Interviewer: The target is the periplasmic heavy metal sensor from a Deltaproteobacteria bacterium.

Target sequence: MTHVSRATLIMVLMGWLAPAWAGPPDGMGGPGMMESGPPPGPPAFLKQVFPPKLVMEHQQEIGLRPAQVDAIKQAMHEAQQQLVDLQWRLDAESEALGKLLAADHVDEAAVLAKLGQVTAIEQQVKKVNFTLLVRIKNQLDSQQQEKLRALRPAHPFGPPGGPPP

Starting nanobody, numbered sequentially along its chain: EVQLVESGGGLVQAGGSLRLSCAASGFPLRRYVATWYRQAPGKEREWVAAIDTFGITAYADSVKGRFTISRDNSKNTVYLQMNSLKPEDTAVYYCNVANPRFVFLGDEYWGQGTQVTVSS

Predicted structure:
């Protein structure tokens, strides 16, 4: 039974790493829309970074030093703390947006202002996640990165081949 | 206690219907993208359908038009309505939920699976 990659990451990454700055995901008819076909694979640039799970599962194989392990764990901890706060704030603003949209007559200006607040929080979430990925990559030397590429599943972020039962 | 529990599987004749449920306890499903997978004996697990936190859905080509994924956040449950079932739909069906804000930190749950058997 393998625990390394989860095909659900494709759906999550497409929804969040498909940039709010570039508009909705292609071919799906809007923000995060998935009404036709399997979701596209992850953006190619994600192949350039190493998720913390991949790195931590292969510590011995890539020769991680204790200082690198400590730095990676610290970066993960900091990201988690920030994401917990951002999630609470996002829940609150998303609920407020939902209340505005629930009216029989919708105030366009109020909706767009609230949407701006939601979008700003989503941008911060993306920055925290990317900061984590960058910090992890920068802990690894070129030899460690090359070993990780050899150890990476063929589709670490893509369907099919979801998690083991 | 945190659980994700699938139900609704069983034996059905070809052309029939089943409704699978994936119920969460101990955490709010509204934060999670939900995905159904299936695995037939001797085959790799395949993606079937997904629904994001906004209710946007996607389907594998093999089930499009026959299966419908939905969610009811007030009941903390995700559903898979399976219509016009075929023998090739026979598999263990797995529900997965993942928090998109913690994808790299691992806020994810799997059900244990529910068997669907479609007789010809």

Designer: Every structure and binding effect discussed here is a computed prediction, not a measurement.

Interviewer: The first step makes R101T and F102D in the binder's CDR3. R101 rests against target L90 and V125, and F102 against target L83, V84 and Q87. Does the pair improve complementarity?

Designer: No, predicted binding is far worse, and no reliable pose emerges. Aspartate probably suits that greasy helical surface poorly, though the two mutations can't be separated. We keep the starting sequence.

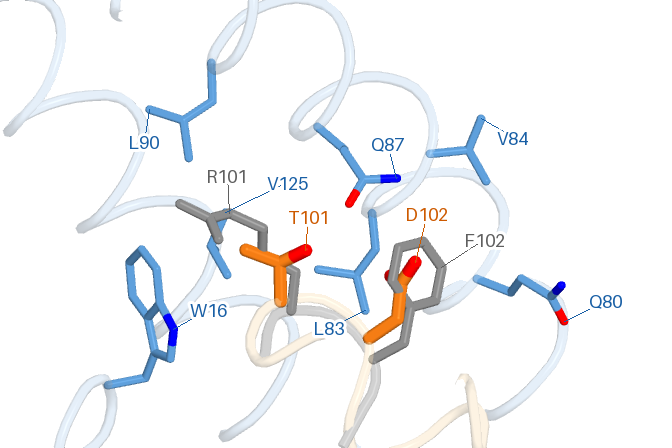
R101T and F102D overlaid on the earlier pose near target L83, V84, Q87, L90 and V125, with old side chains gray, new ones orange and target residues blue. These views use one predicted model apiece and draw its polar contacts as dashes; some don't hold up in repeat predictions, and the text doesn't count them.

Interviewer: Also in CDR3, V103 touches target L9 and V12. Is it correct to say that V103P outperforms the parent sequence?

Designer: Correct, it is predicted to bind better and becomes the parent sequence. The pose shifts, the proline meets target L17 and N129, and binder A98 leaves target T8. Proline restricts the backbone, which may hold the loop in a useful shape.

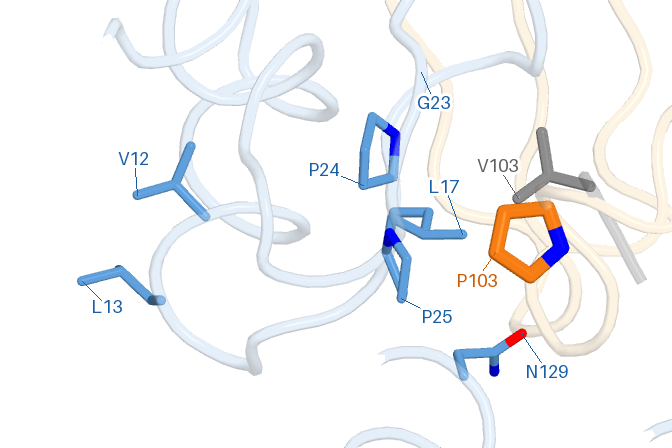
V103P with target V12, L17 and N129.

Interviewer: A58, in CDR2, has no steady contact with the target. In which direction does A58S push binding?

Designer: Nowhere much in the prediction, so the parent sequence stands. The pose moves, but serine only grazes target P24, and its hydroxyl seems to find no partner.

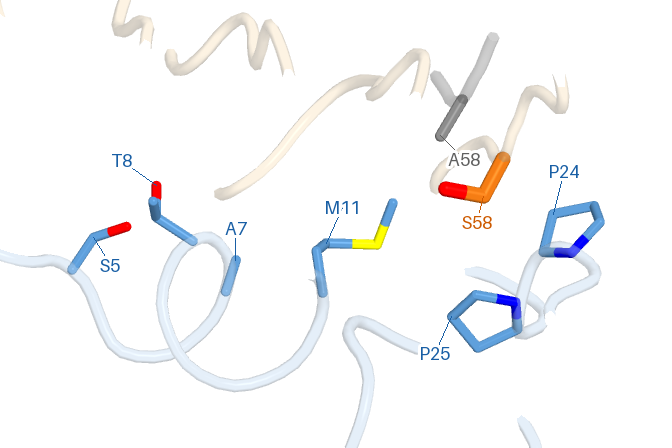
A58S with target M11, P24 and P25.

Interviewer: In CDR1, R31 lies against target Q87 and forms a salt bridge with target D91, while T35 has no consistent contact. Should R31Q with T35L be considered a downgrade?

Designer: Yes, a large predicted downgrade, with no dependable pose, and both are dropped. Neutral glutamine cannot form the salt bridge, but leucine might also disturb the nanobody's own packing.

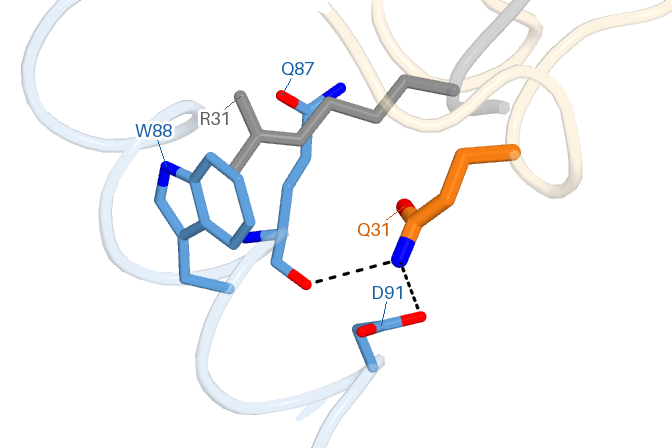
R31Q with target Q87, W88 and D91.

Interviewer: Back in CDR3, P103 touches target L17 and N129, and F104 sits against target P52, N129 and L133. Do P103G and F104W improve the fit?

Designer: No, modelled binding is much worse, and the binder can't be placed with confidence. Glycine may loosen the loop, tryptophan may be too bulky, or both. Neither is kept.

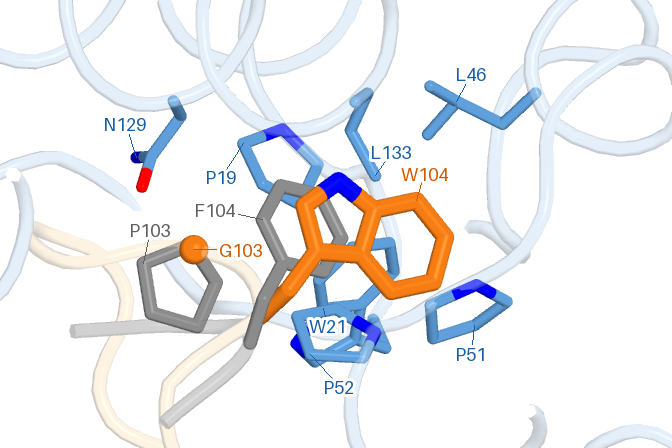
P103G and F104W with target P51, P52, N129 and L133.

Interviewer: Binder R101 now contacts target Q87 and L90, with a salt bridge to target D91 and a backbone hydrogen bond to target N129. Does R101V outperform the parent sequence?

Designer: It does in the prediction, and it is carried forward. Valine gives up the salt bridge but keeps the backbone bond and nestles against target L83, Q87 and V125. As the pose adjusts, binder F104 gains target P51 and binder Y94 gains target P163, while binder F102 loses target Q87. A compact nonpolar side chain seems to suit this spot, and binder R31 still pairs with target D91.

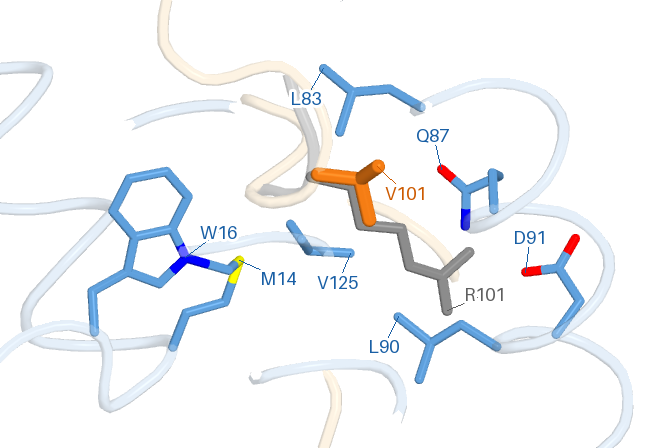
R101V with target L83, Q87, D91 and V125.

Interviewer: That valine lies on target L83, Q87 and V125, and binder F102 on target L83 and V84. Which way do V101L and F102Y push binding?

Designer: Downward, by the prediction, so both are discarded. Leucine keeps the backbone bond but trades target L83 for L90. Tyrosine touches target Q80 and L83 and hydrogen-bonds to the backbone of target V84. The added bulk may displace the loop, but the contacts don't show which mutation is responsible.

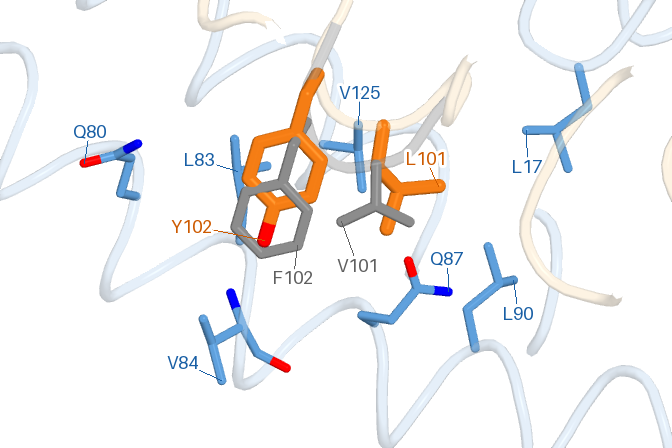
V101L and F102Y with target Q80, L83, V84, Q87, L90 and V125.

Interviewer: In the current parent sequence, A58 just brushes target M34. Is A58S a downgrade here?

Designer: No, essentially a lateral move in predicted binding, and it isn't adopted. Serine brushes the same residue, suggesting that the hydroxyl adds little. In the shifted pose, binder Y94 and W110 leave target P163, and W110 meets target V4.

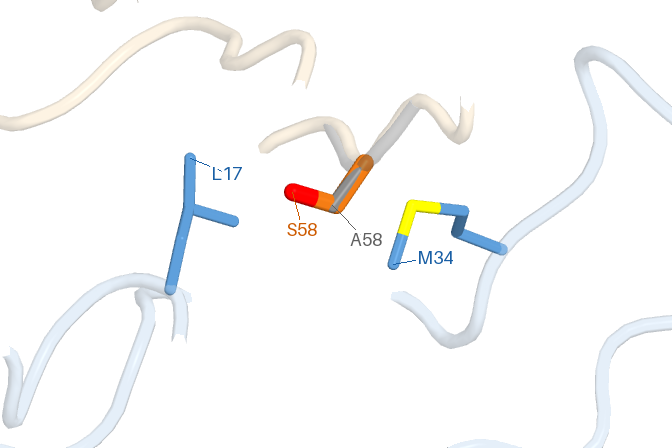
A58S with target L17 and M34, the old binder overlaid on the new pose.

Interviewer: I56, also in CDR2, makes no lasting target contact. Does I56V improve complementarity?

Designer: No, computed binding is about the same, and isoleucine stays. With a shift in pose, valine reaches target L9 and binder F102 reaches target Q80, but neither contact brings an evident benefit.

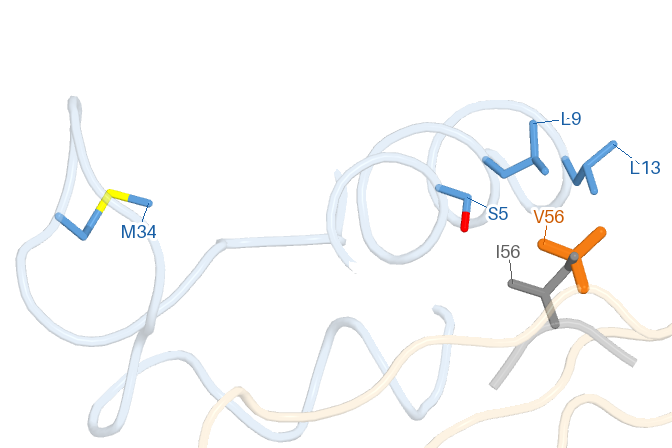
I56V with target L9, L13 and M34.

Interviewer: Binder R31 touches target Q87 and pairs with target D91, and binder P103 rests on target N129. Would R31W with P103G outperform the parent sequence?

Designer: No, it is predicted to underperform badly and is set aside. Tryptophan covers target Q87, W88 and D91, with a hydrogen bond to D91 replacing the salt bridge. Glycine only skims target T8 and N129. Binder F104 gains a backbone hydrogen bond to target N129 but loses target P51. Lost charge and a looser loop could each outweigh the new contacts.

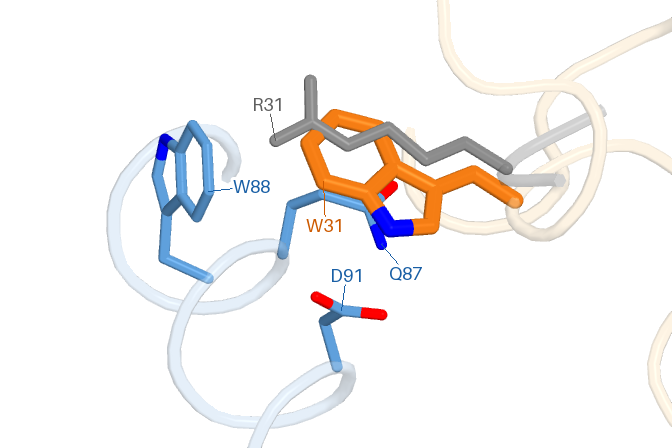
R31W with target Q87, W88 and D91.

Interviewer: Binder I56 has no steady partner, whereas F104 is surrounded by target A7, M11, P51, P52, N129 and L133. Where do I56V and F104E push binding?

Designer: Sharply downward in the prediction, leaving no trustworthy pose, so the parent sequence is retained. Since I56V alone makes little difference, F104E is the likely cause. Burying a charge among mostly nonpolar residues is usually costly.

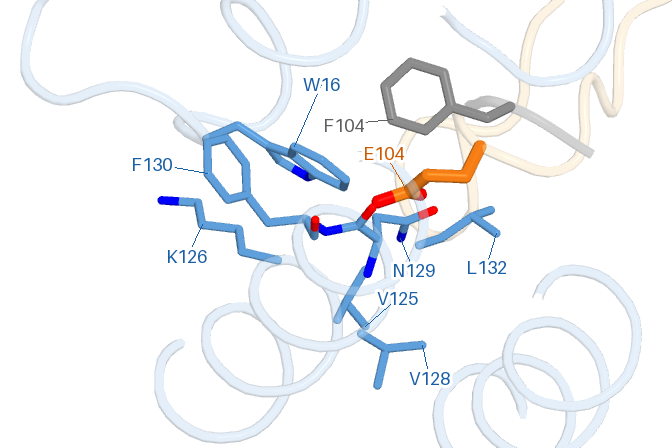
F104E overlaid on the earlier pose near target V125, N129 and L132.

Interviewer: Binder F102 leans on target L83 and V84. Should F102G count as a downgrade?

Designer: Yes, a severe one as modelled, with no convincing pose. Glycine removes the ring and frees the backbone, so phenylalanine probably anchors the loop on this helix. It stays.

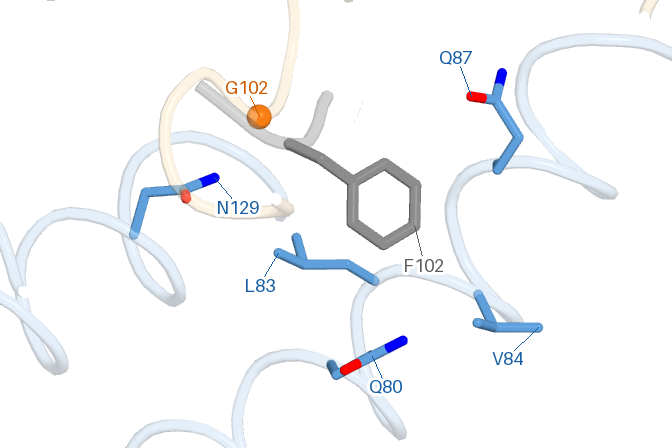
F102G overlaid on the earlier pose near target L83, V84 and Q87.

Interviewer: Take R31N alone, replacing the binder arginine that contacts target Q87 and bridges to target D91. Does that improve the interface?

Designer: No, predicted binding falls a long way, and arginine remains. Asparagine hardly reaches either residue. The pose shifts too, separating binder F104 from target P51 and binder W110 from target P163. This single mutation suggests that arginine's length and charge matter, which also fits the glutamine and tryptophan variants.

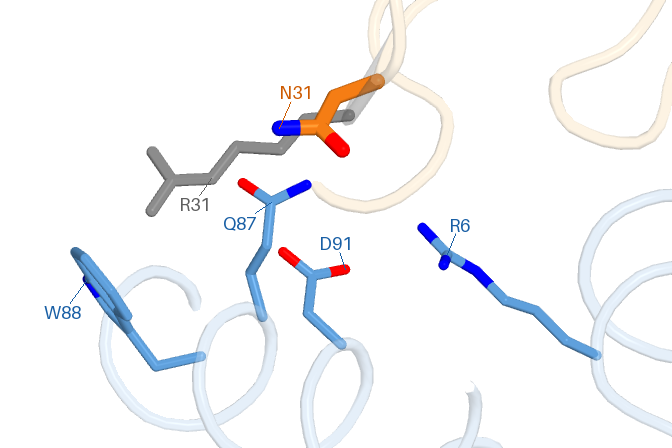
R31N with target Q87, W88 and D91.

Interviewer: L105, in CDR3, fits against target M76, A79, Q80 and L132. Is it correct that L105S outperforms the parent sequence?

Designer: Incorrect, it is expected to bind worse and is not kept. Serine retains only a faint contact with target Q80. Binder F102 picks up target Q80 and Q87 in the altered pose, but that apparently can't replace leucine's nonpolar coverage.

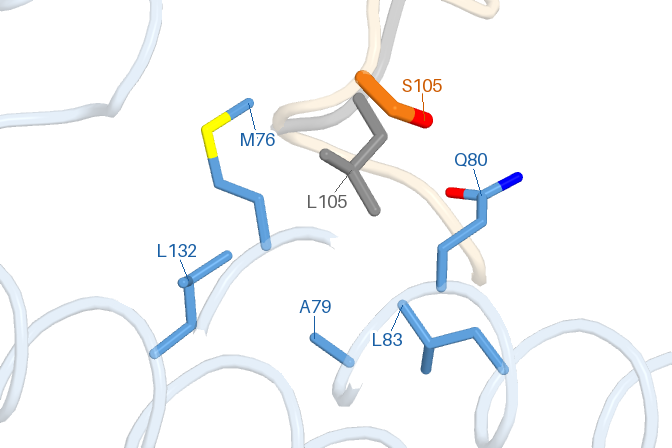
L105S with target M76, A79, Q80 and L132.

Interviewer: In CDR2, T57 lightly touches target M33 and M34. In which direction does T57Q move binding?

Designer: Predicted binding stays about where it is, so threonine remains. The pose shifts and glutamine merely grazes target M34, suggesting a peripheral position.

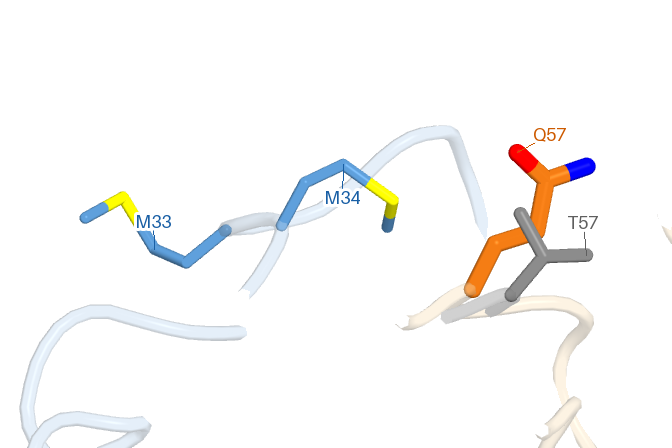
T57Q with target M33 and M34.

Interviewer: F54, in CDR2, just reaches target E122, and binder L105 lies against target M76, A79, Q80 and L132. Is F54Y with L105Y a downgrade?

Designer: No, a predicted upgrade, and both enter the parent sequence. Binder Y54 presses against target E122 and hydrogen-bonds to it. Binder Y105 rests on target M76 and Q80 and hydrogen-bonds to their backbone, while binder F102 regains target Q87 as the pose shifts. Each tyrosine plausibly combines packing with a well-placed hydroxyl, though neither can take the credit alone.

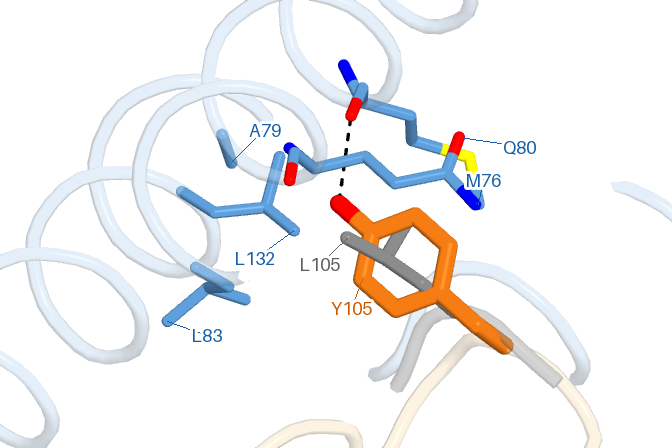
L105Y with target M76, A79, Q80 and L132.

Interviewer: Does Y105V, replacing that binder tyrosine on target M76 and Q80, improve complementarity?

Designer: No, computed binding is far worse, so tyrosine stays. The pose moves, the hydrogen bonds vanish, and valine touches only target M76. Like serine, it is probably too short to span the site.

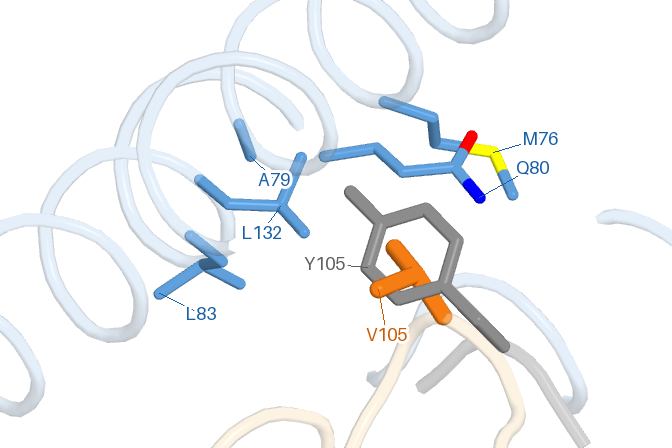
Y105V with target M76, Q80 and L83.

Interviewer: Which design comes out best overall?

Designer: The one carrying F54Y, R101V, V103P and L105Y. It is predicted to bind far better than the start, with a confidently modelled interface.

Final sequence: EVQLVESGGGLVQAGGSLRLSCAASGFPLRRYVATWYRQAPGKEREWVAAIDTYGITAYADSVKGRFTISRDNSKNTVYLQMNSLKPEDTAVYYCNVANPVFPFYGDEYWGQGTQVTVSS

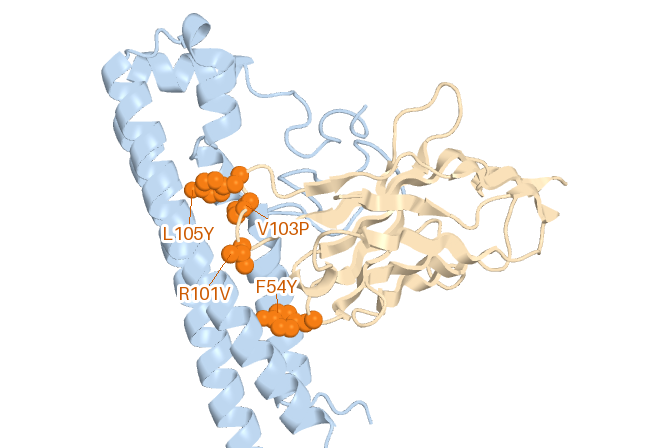
The whole final complex, with the target pale blue, the binder pale orange and side chains that differ from the start as orange spheres.

Interviewer: What does this target want from a binder?

Designer: The predictions favor a largely nonpolar CDR3 laid across the target's helices. That means compact valine at binder position 101 against target L83, Q87 and V125, phenylalanine at 102 on target L83 and V84, and proline at 103 beside target N129. Position 104 favors phenylalanine among target P51, P52 and L133, and 105 needs enough reach to cover target M76 and Q80.

Around that core, they favor arginine at binder position 31 for target D91, which binder R30 also pairs with in the final model. Tyrosines at 54 and 105 do well together, adding hydrogen bonds to target E122 and the helix backbone. The binder's framework residues R45, W47 and W110 lie against proline-rich target loops, though their importance is untested, and the mutations tried at 56 to 58 change little.

The predictions argue against losing R31, stripping the ring from 102, placing a negative charge at 104 or shortening 105. On the weaker evidence of paired mutations, they also disfavor glycine at 103, aspartate at 102, and extra bulk at 101, 102 or 104.